# Mutating a minibinder against ribosomal protein uS15

The target is the bacterial small ribosomal subunit protein uS15.

Target sequence: MTKKAEELKMHEKDTGSSEVQIALLTGKIETLSAHIKQFKKDKHSSVGLLRAVNRRKKLLEYLKKNKFDSYKNVLTQLNLRK

Starting binder: SDDDELLEEVLRAMVGELAFSPNAEAFIGSLRRILDIFDDPENGYVILEGLREAARDAKDNEEIAETIRELIEKVEKAESPAEAWEAIVEFVNQ

Backbone model:
């Protein structure tokens, strides 16, 4: 019973947290991309960029499956920042 | 080298994520930005690989799937990475 109640609370919080994480990752991706353009030999930044892109993709897949209206809204906001 | 392989993985992942573009205009704009970041004609086939991944992920978005398929059809005719790159550049600039 206790585990089940915690899982339900975590699920609700995770849906709000996903949108925030996508926004933070998008800013990080923009910064690392600009850096990589200039410093292509910086392995540390390239690893960081790869991790951020893969993480954002997984969060977008989650929103697409579980919160489709939020998913569409997030996609619009990401492209307006270009 | 290991450095080249890492950059190729980054490039492939960024192109693959274009499956999540909201429309064709956004897809093209994002791809143009990726070309600017990875501005080496030898990247042409890596981008094609990323486009194929994006095509699989975009199946439920008809506009994006059609855009990706149209681009792949033009790029896969290339006989070298540089020819693939130029086809991509031509596509995003038309």

All structures and outcomes here are predictions from a structural model, and none has been checked by experiment.

## V10A and M14Y

Would V10A with M14Y likely compromise the hold of the starting binder, our first incumbent?

Result: Yes, the predicted hold is far weaker. In the binder's first helix, V10 rests against target L49 and L50, and M14 against target V53. The candidate has no reliable placement on the target. Shrinking one side chain while enlarging the other plausibly spoils the fit to this hydrophobic patch.

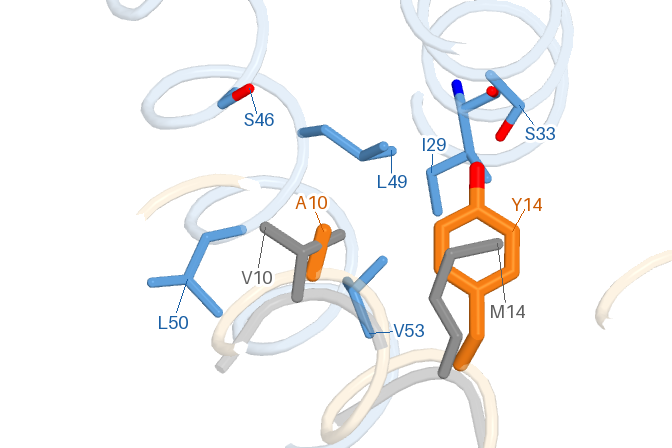
V10A and M14Y laid onto the earlier pose near target L49, L50 and V53, with old side chains gray, new ones orange and target residues blue. Dashes in these pictures mark polar contacts in a single prediction; a bond that most other predictions lack is treated as absent in the text.

## F20V and D60S

What do F20V and D60S do to the interaction?

Result: They are predicted to loosen it greatly. Binder F20, in the first helix, lies against target K57, L60, E61 and Y71, while loop residue D60 forms a salt bridge with target K64. The model cannot place this candidate with confidence. Valine probably covers too little of the ring's site, though the lost charge may also matter.

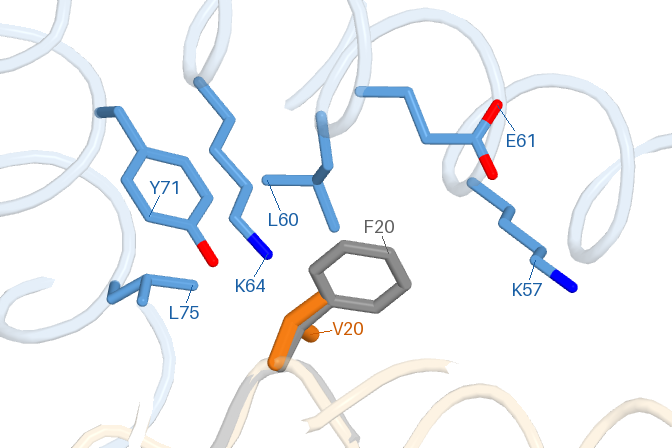
F20V laid onto the earlier pose, among target K57, L60, E61 and Y71.

## A26D and I37Q

Which binds more tightly, the A26D and I37Q candidate or the incumbent?

Result: The incumbent, by a wide predicted margin. In the binder's second helix, I37 packs against target S33 and K37, and its backbone hydrogen-bonds to target K40. Q37 only grazes target L50, suggesting a displaced binder, and D26 loses alanine's faint contact with target N79. Binder P22 and D36 lose contacts too. Polar glutamine may be a poor substitute for isoleucine's packing surface.

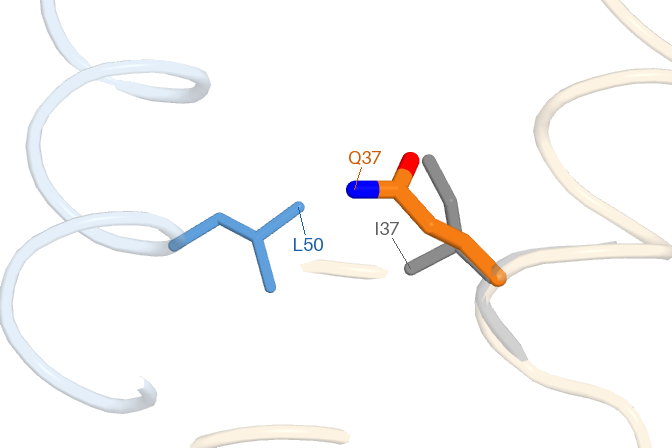
I37Q near target L50, with the old binder laid onto the new pose.

## E17D and R33T

Are E17D and R33T likely to weaken the binder's grip?

Result: Yes, severely, according to the model. Binder E17, in the first helix, forms a salt bridge with target R56 and a hydrogen bond to the backbone of target K57. Aspartate, one carbon shorter, keeps only the bridge, and binder M14 leaves target V53. Binder position 33 makes no steady contact either way, so lost reach at 17 is the likelier cause.

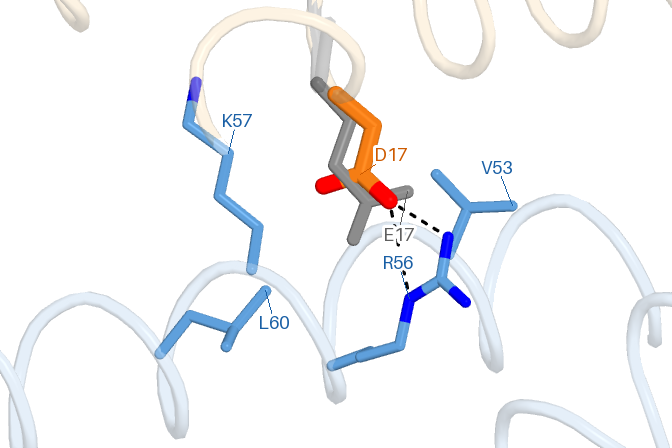
E17D beside target V53, R56 and K57.

## M14E and A26W

How do M14E and A26W affect the interaction?

Result: The modelled interaction is much looser. No dependable pose emerges. Glutamate puts a charge where binder M14 covers hydrophobic target V53, and tryptophan adds bulk where binder A26 just brushes target N79. Either could be responsible.

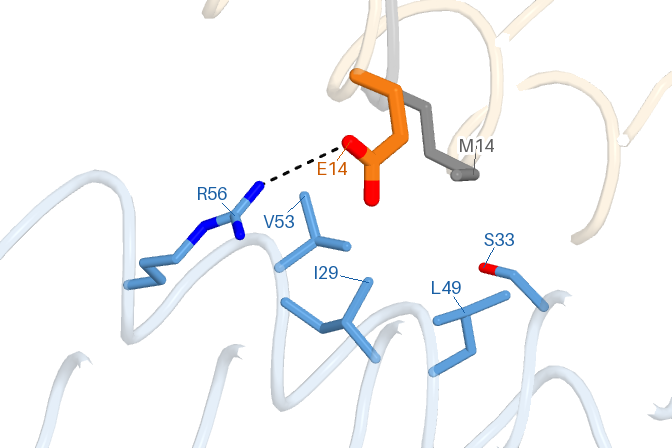
M14E with target I29, L49, V53 and R56.

## E9M and F20Y

Between the incumbent and the candidate with E9M and F20Y, which binds more tightly?

Result: The incumbent is predicted to be far tighter. Binder position 9, in the first helix, moves from target L50 to target S33, I36 and K37. Binder Y20 abandons the phenylalanine site to pack against and hydrogen-bond with target K41, so the binder has docked differently. The added hydroxyl may not suit the original site, or methionine may favor another surface.

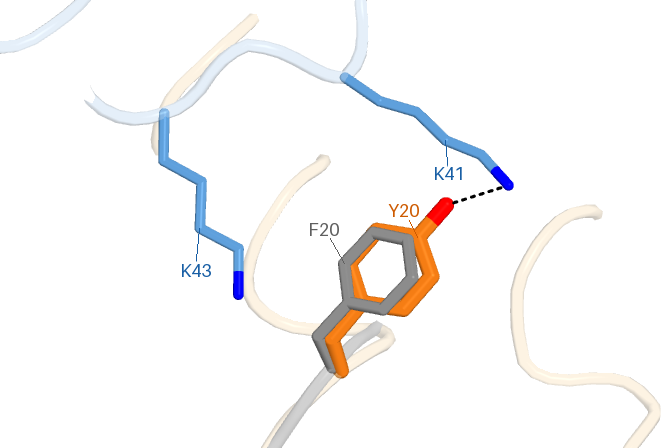
F20Y near target K41 and K43, with the old binder laid onto the new pose.

## A13E and E17R

Would A13E with E17R likely compromise the hold?

Result: Yes, the predicted loss is large. The model finds no convincing pose. Binder A13, in the first helix, lightly touches target L50, V53 and N54, where glutamate may be too bulky and polar. Arginine at 17 would replace the salt bridge to target R56 with probable repulsion.

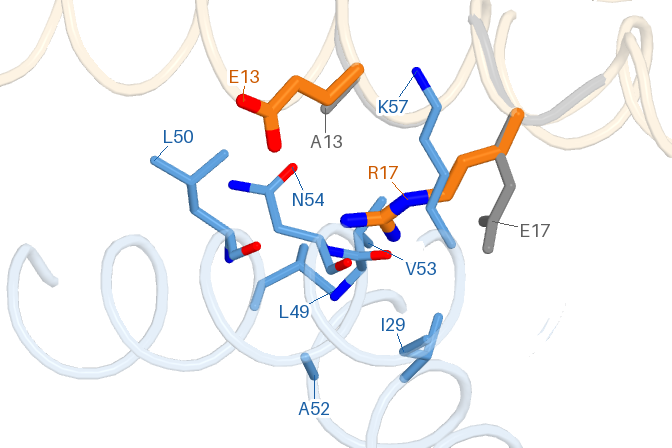
A13E and E17R laid onto the earlier pose, near target L50, V53, N54 and K57.

## L7R and E86R

What happens to the interaction with L7R and E86R?

Result: It is predicted to tighten, and this candidate becomes the incumbent. In the binder's first helix, R7 keeps leucine's packing against target K40 and adds a hydrogen bond to the backbone of target I36. Arginine suits both jobs, having a hydrocarbon stem and a tip that donates hydrogen bonds. Binder V10 gains target S46, while binder I37 loses its backbone bond to target K40. Binder position 86, in the fifth helix, has no steady contact, so L7R is the more plausible contributor, although it is not tested alone.

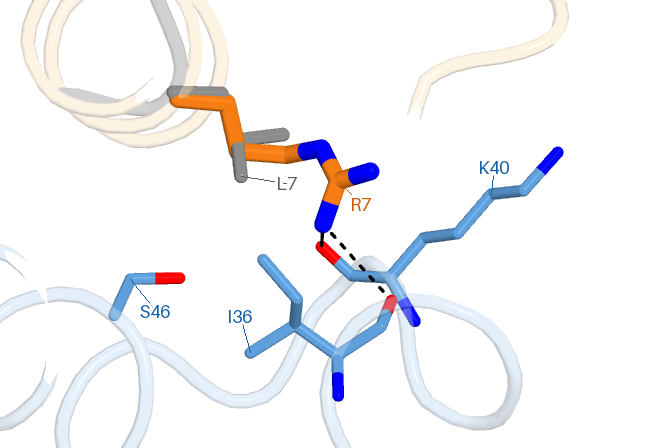
L7R with target I36, K40 and S46.

## E17D and D36K

Does the E17D and D36K candidate or the incumbent bind more tightly?

Result: The incumbent, in the prediction. Binder D17 again keeps target R56 but misses the K57 backbone, and binder M14 again loses target V53. In the binder's second helix, D36K reduces a salt bridge with target K37 to a glancing contact between like charges. Binder F20 also loses target E61, and new contacts from binder I37 and D57 evidently do not compensate. The repeated pattern suggests that position 17 needs glutamate's length.

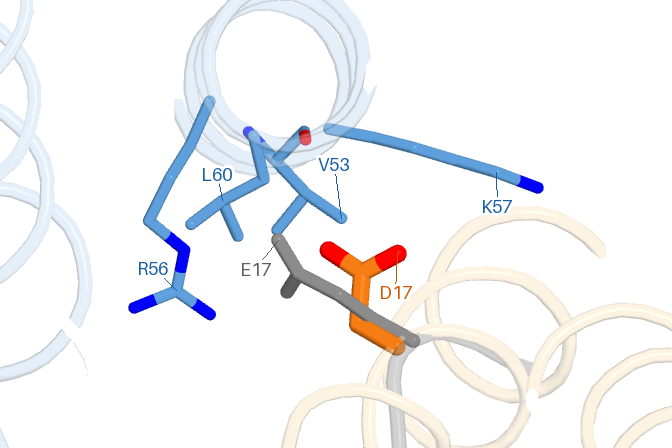
E17D with target V53, R56, K57 and L60.

## P22L and E79K

Are P22L and E79K likely to compromise the hold?

Result: Unlikely; the hold probably tightens, and this candidate takes over as incumbent. Binder loop position 22 packs against target L75 and N79 both before and after. Leucine may fit them better or free the loop to adjust. Binder F20 gains target K64, although binder R33 now approaches the like-charged target K82. Binder loop position 79 has no steady contact, so any part it plays is unexplained.

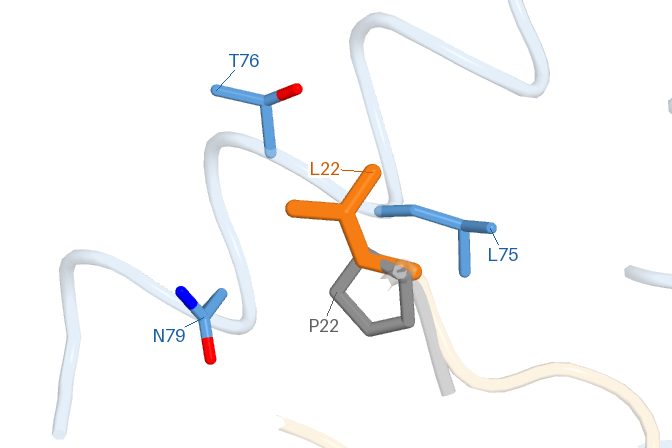
P22L beside target L75, T76 and N79.

## A26F and I37Y

What do A26F and I37Y do to the interaction?

Result: They loosen it in the model. Binder F26 packs more fully against target N79 than alanine does. Binder Y37 keeps target S33 but trades I36 for A34, and binder V10 loses target S46. The two rings may nudge the binder out of its fit.

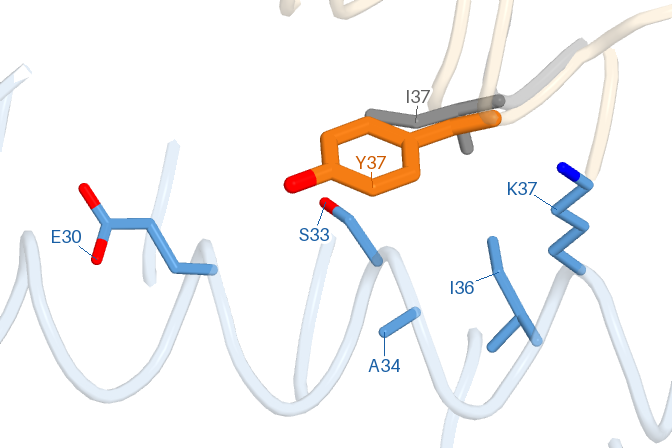
I37Y near target S33, A34, I36 and K37.

## D2S and D3N

Which binds more tightly, the incumbent or the D2S and D3N candidate?

Result: Neither; their predicted binding looks equivalent, and the incumbent stays. At the binder's N-terminus, S2 turns a faint contact with target K43 into a hydrogen bond. Binder N3 still packs against that lysine and adds a bond to the target K40 backbone. Such exposed bonds may gain little because water competes for them.

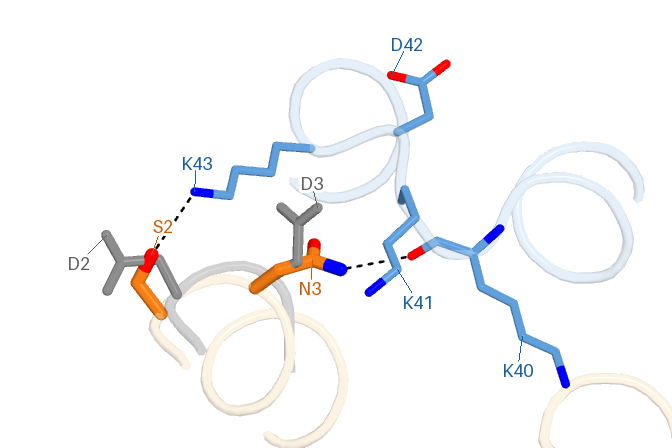
D2S and D3N beside target K40 and K43.

## D3S and K59R

Would D3S with K59R likely weaken the grip?

Result: Unlikely; it probably stays the same, and neither mutation is kept. Binder S3 packs against target K43 as aspartate does, and binder loop position 59 has no steady contact with either side chain. Position 3 appears not to need its charge.

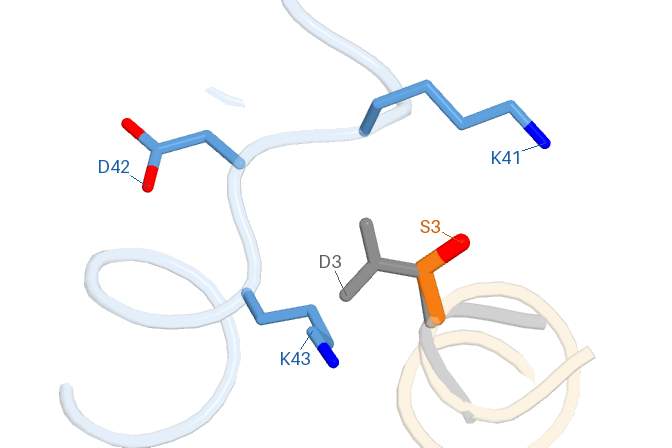
D3S near target K41, D42 and K43.

## L22P and R33Q

How does the interaction respond to L22P and R33Q?

Result: It is predicted to loosen. Binder P22 still touches target L75 and N79, but binder F20 loses target K64, the contact that arrives with P22L. In the binder's second helix, Q33 keeps arginine's packing against target K82 without the like charge, which should be harmless. This points to leucine at 22 as useful, though the paired mutation leaves some doubt.

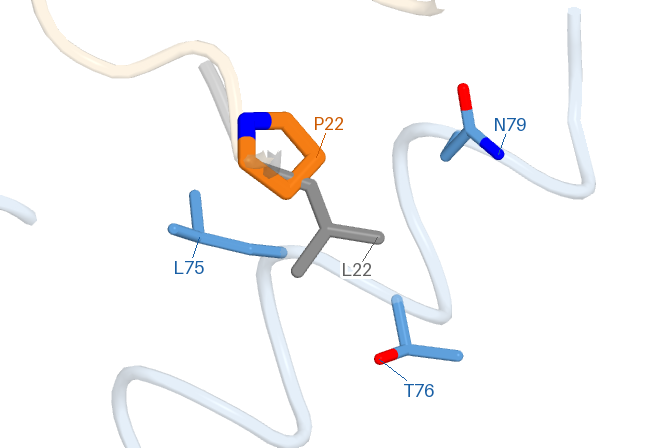
L22P against target L75, T76 and N79.

## E9Q and A26E

Is the E9Q and A26E candidate or the incumbent the tighter binder?

Result: The model puts them about level, so the incumbent stands. Binder Q9 packs against target L50 just as glutamate does. Binder E26 goes beyond alanine's light touch, packing against target N79 and forming a salt bridge with target K82. That bridge may only repay the cost of restraining two flexible side chains.

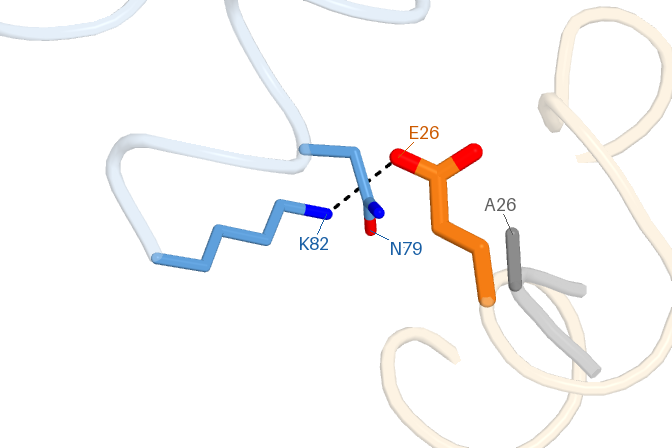
A26E with target N79 and K82.

## R33K and L71A

Would R33K and L71A likely compromise the hold?

Result: Unlikely; the predicted hold barely changes, and the incumbent remains. Binder K33 only skims target K82, where arginine packs close despite its like charge. Less packing and less repulsion may cancel. Binder position 71, in the fourth helix, makes no steady target contact before or after.

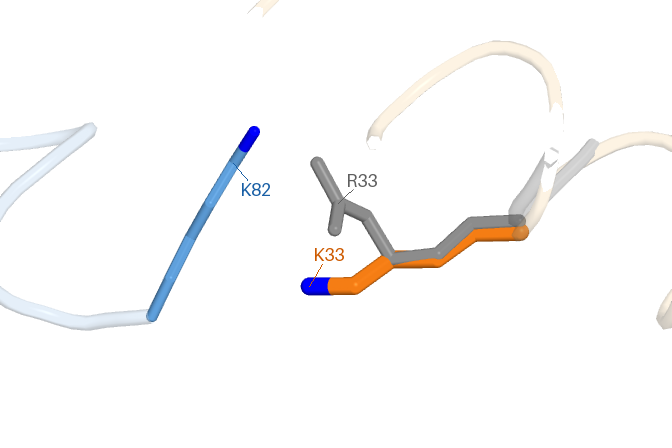
R33K near target K82.

## D4N and D60R

What do D4N and D60R do to the interaction?

Result: Nothing notable in the prediction, and they are not carried forward. Binder N4 loses a marginal contact with target K41, and binder R60 gives up the salt bridge with target K64, barely reaching it. That bridge seems dispensable, which makes F20V the stronger suspect in the earlier pairing with D60S.

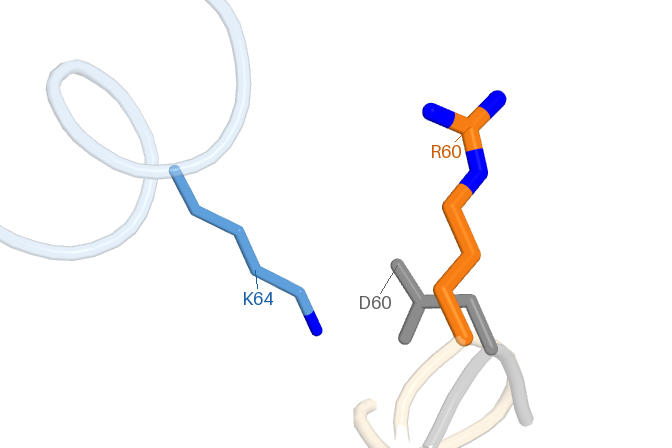
D60R near target K64.

## E9K and A26S

Which binds more tightly, the E9K and A26S candidate or the incumbent?

Result: Neither is predicted to have an edge, so the incumbent stays. Binder K9 still packs against target L50, suggesting that the side chain's stem matters more than its charge. Binder S26 replaces alanine's slight contact with hydrogen bonds to target N79 and K82, with no evident net benefit.

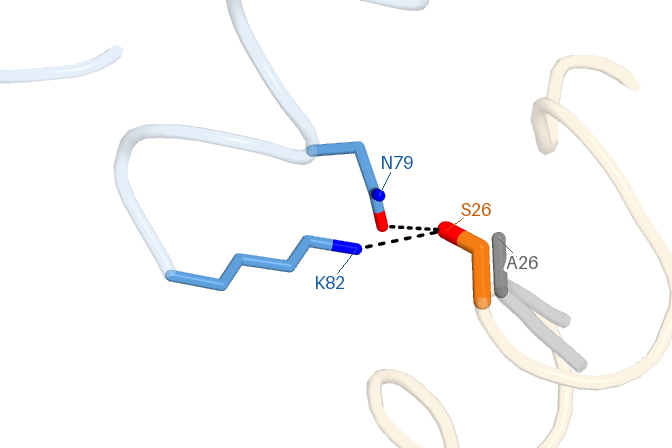
A26S beside target N79 and K82.

## What uS15 wants from a binder

The best design carries L7R, P22L, E79K and E86R. It is predicted to bind far better than the starting binder, with a confidently modelled interface.

Final binder: SDDDELREEVLRAMVGELAFSLNAEAFIGSLRRILDIFDDPENGYVILEGLREAARDAKDNEEIAETIRELIEKVEKAKSPAEAWRAIVEFVNQ

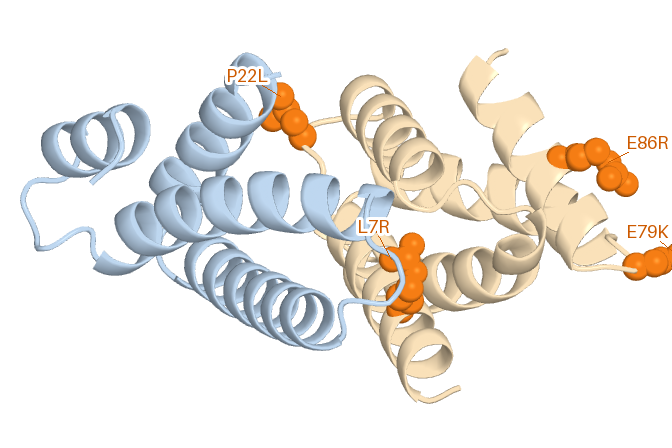
The final complex, with the target pale blue, the binder pale orange and the side chains that differ from the start as orange spheres.

Because mutations come in pairs, each position's preference is an inference. The predictions favor an intact contact face on the binder's first helix: L6, V10 and M14 covering target V47, L49, L50 and V53, a small A13, and F20 against target L60 and Y71. Binder position 17 appears to need glutamate to reach both target R56 and the K57 backbone.

Around this core, the predictions favor binder R7 for the target I36 backbone, L22 against target L75 and N79, and the branched I37 against target S33 and I36. Binder D36 is best left paired with target K37. Binder positions 2, 3, 4, 9, 26 and 60 accept some polar replacements without predicted gain.

The changes to avoid are those that accompany predicted losses: resizing or charging the hydrophobic core, shortening or reversing the charge of binder E17, restoring proline at 22, and placing aromatic rings at 26 or 37.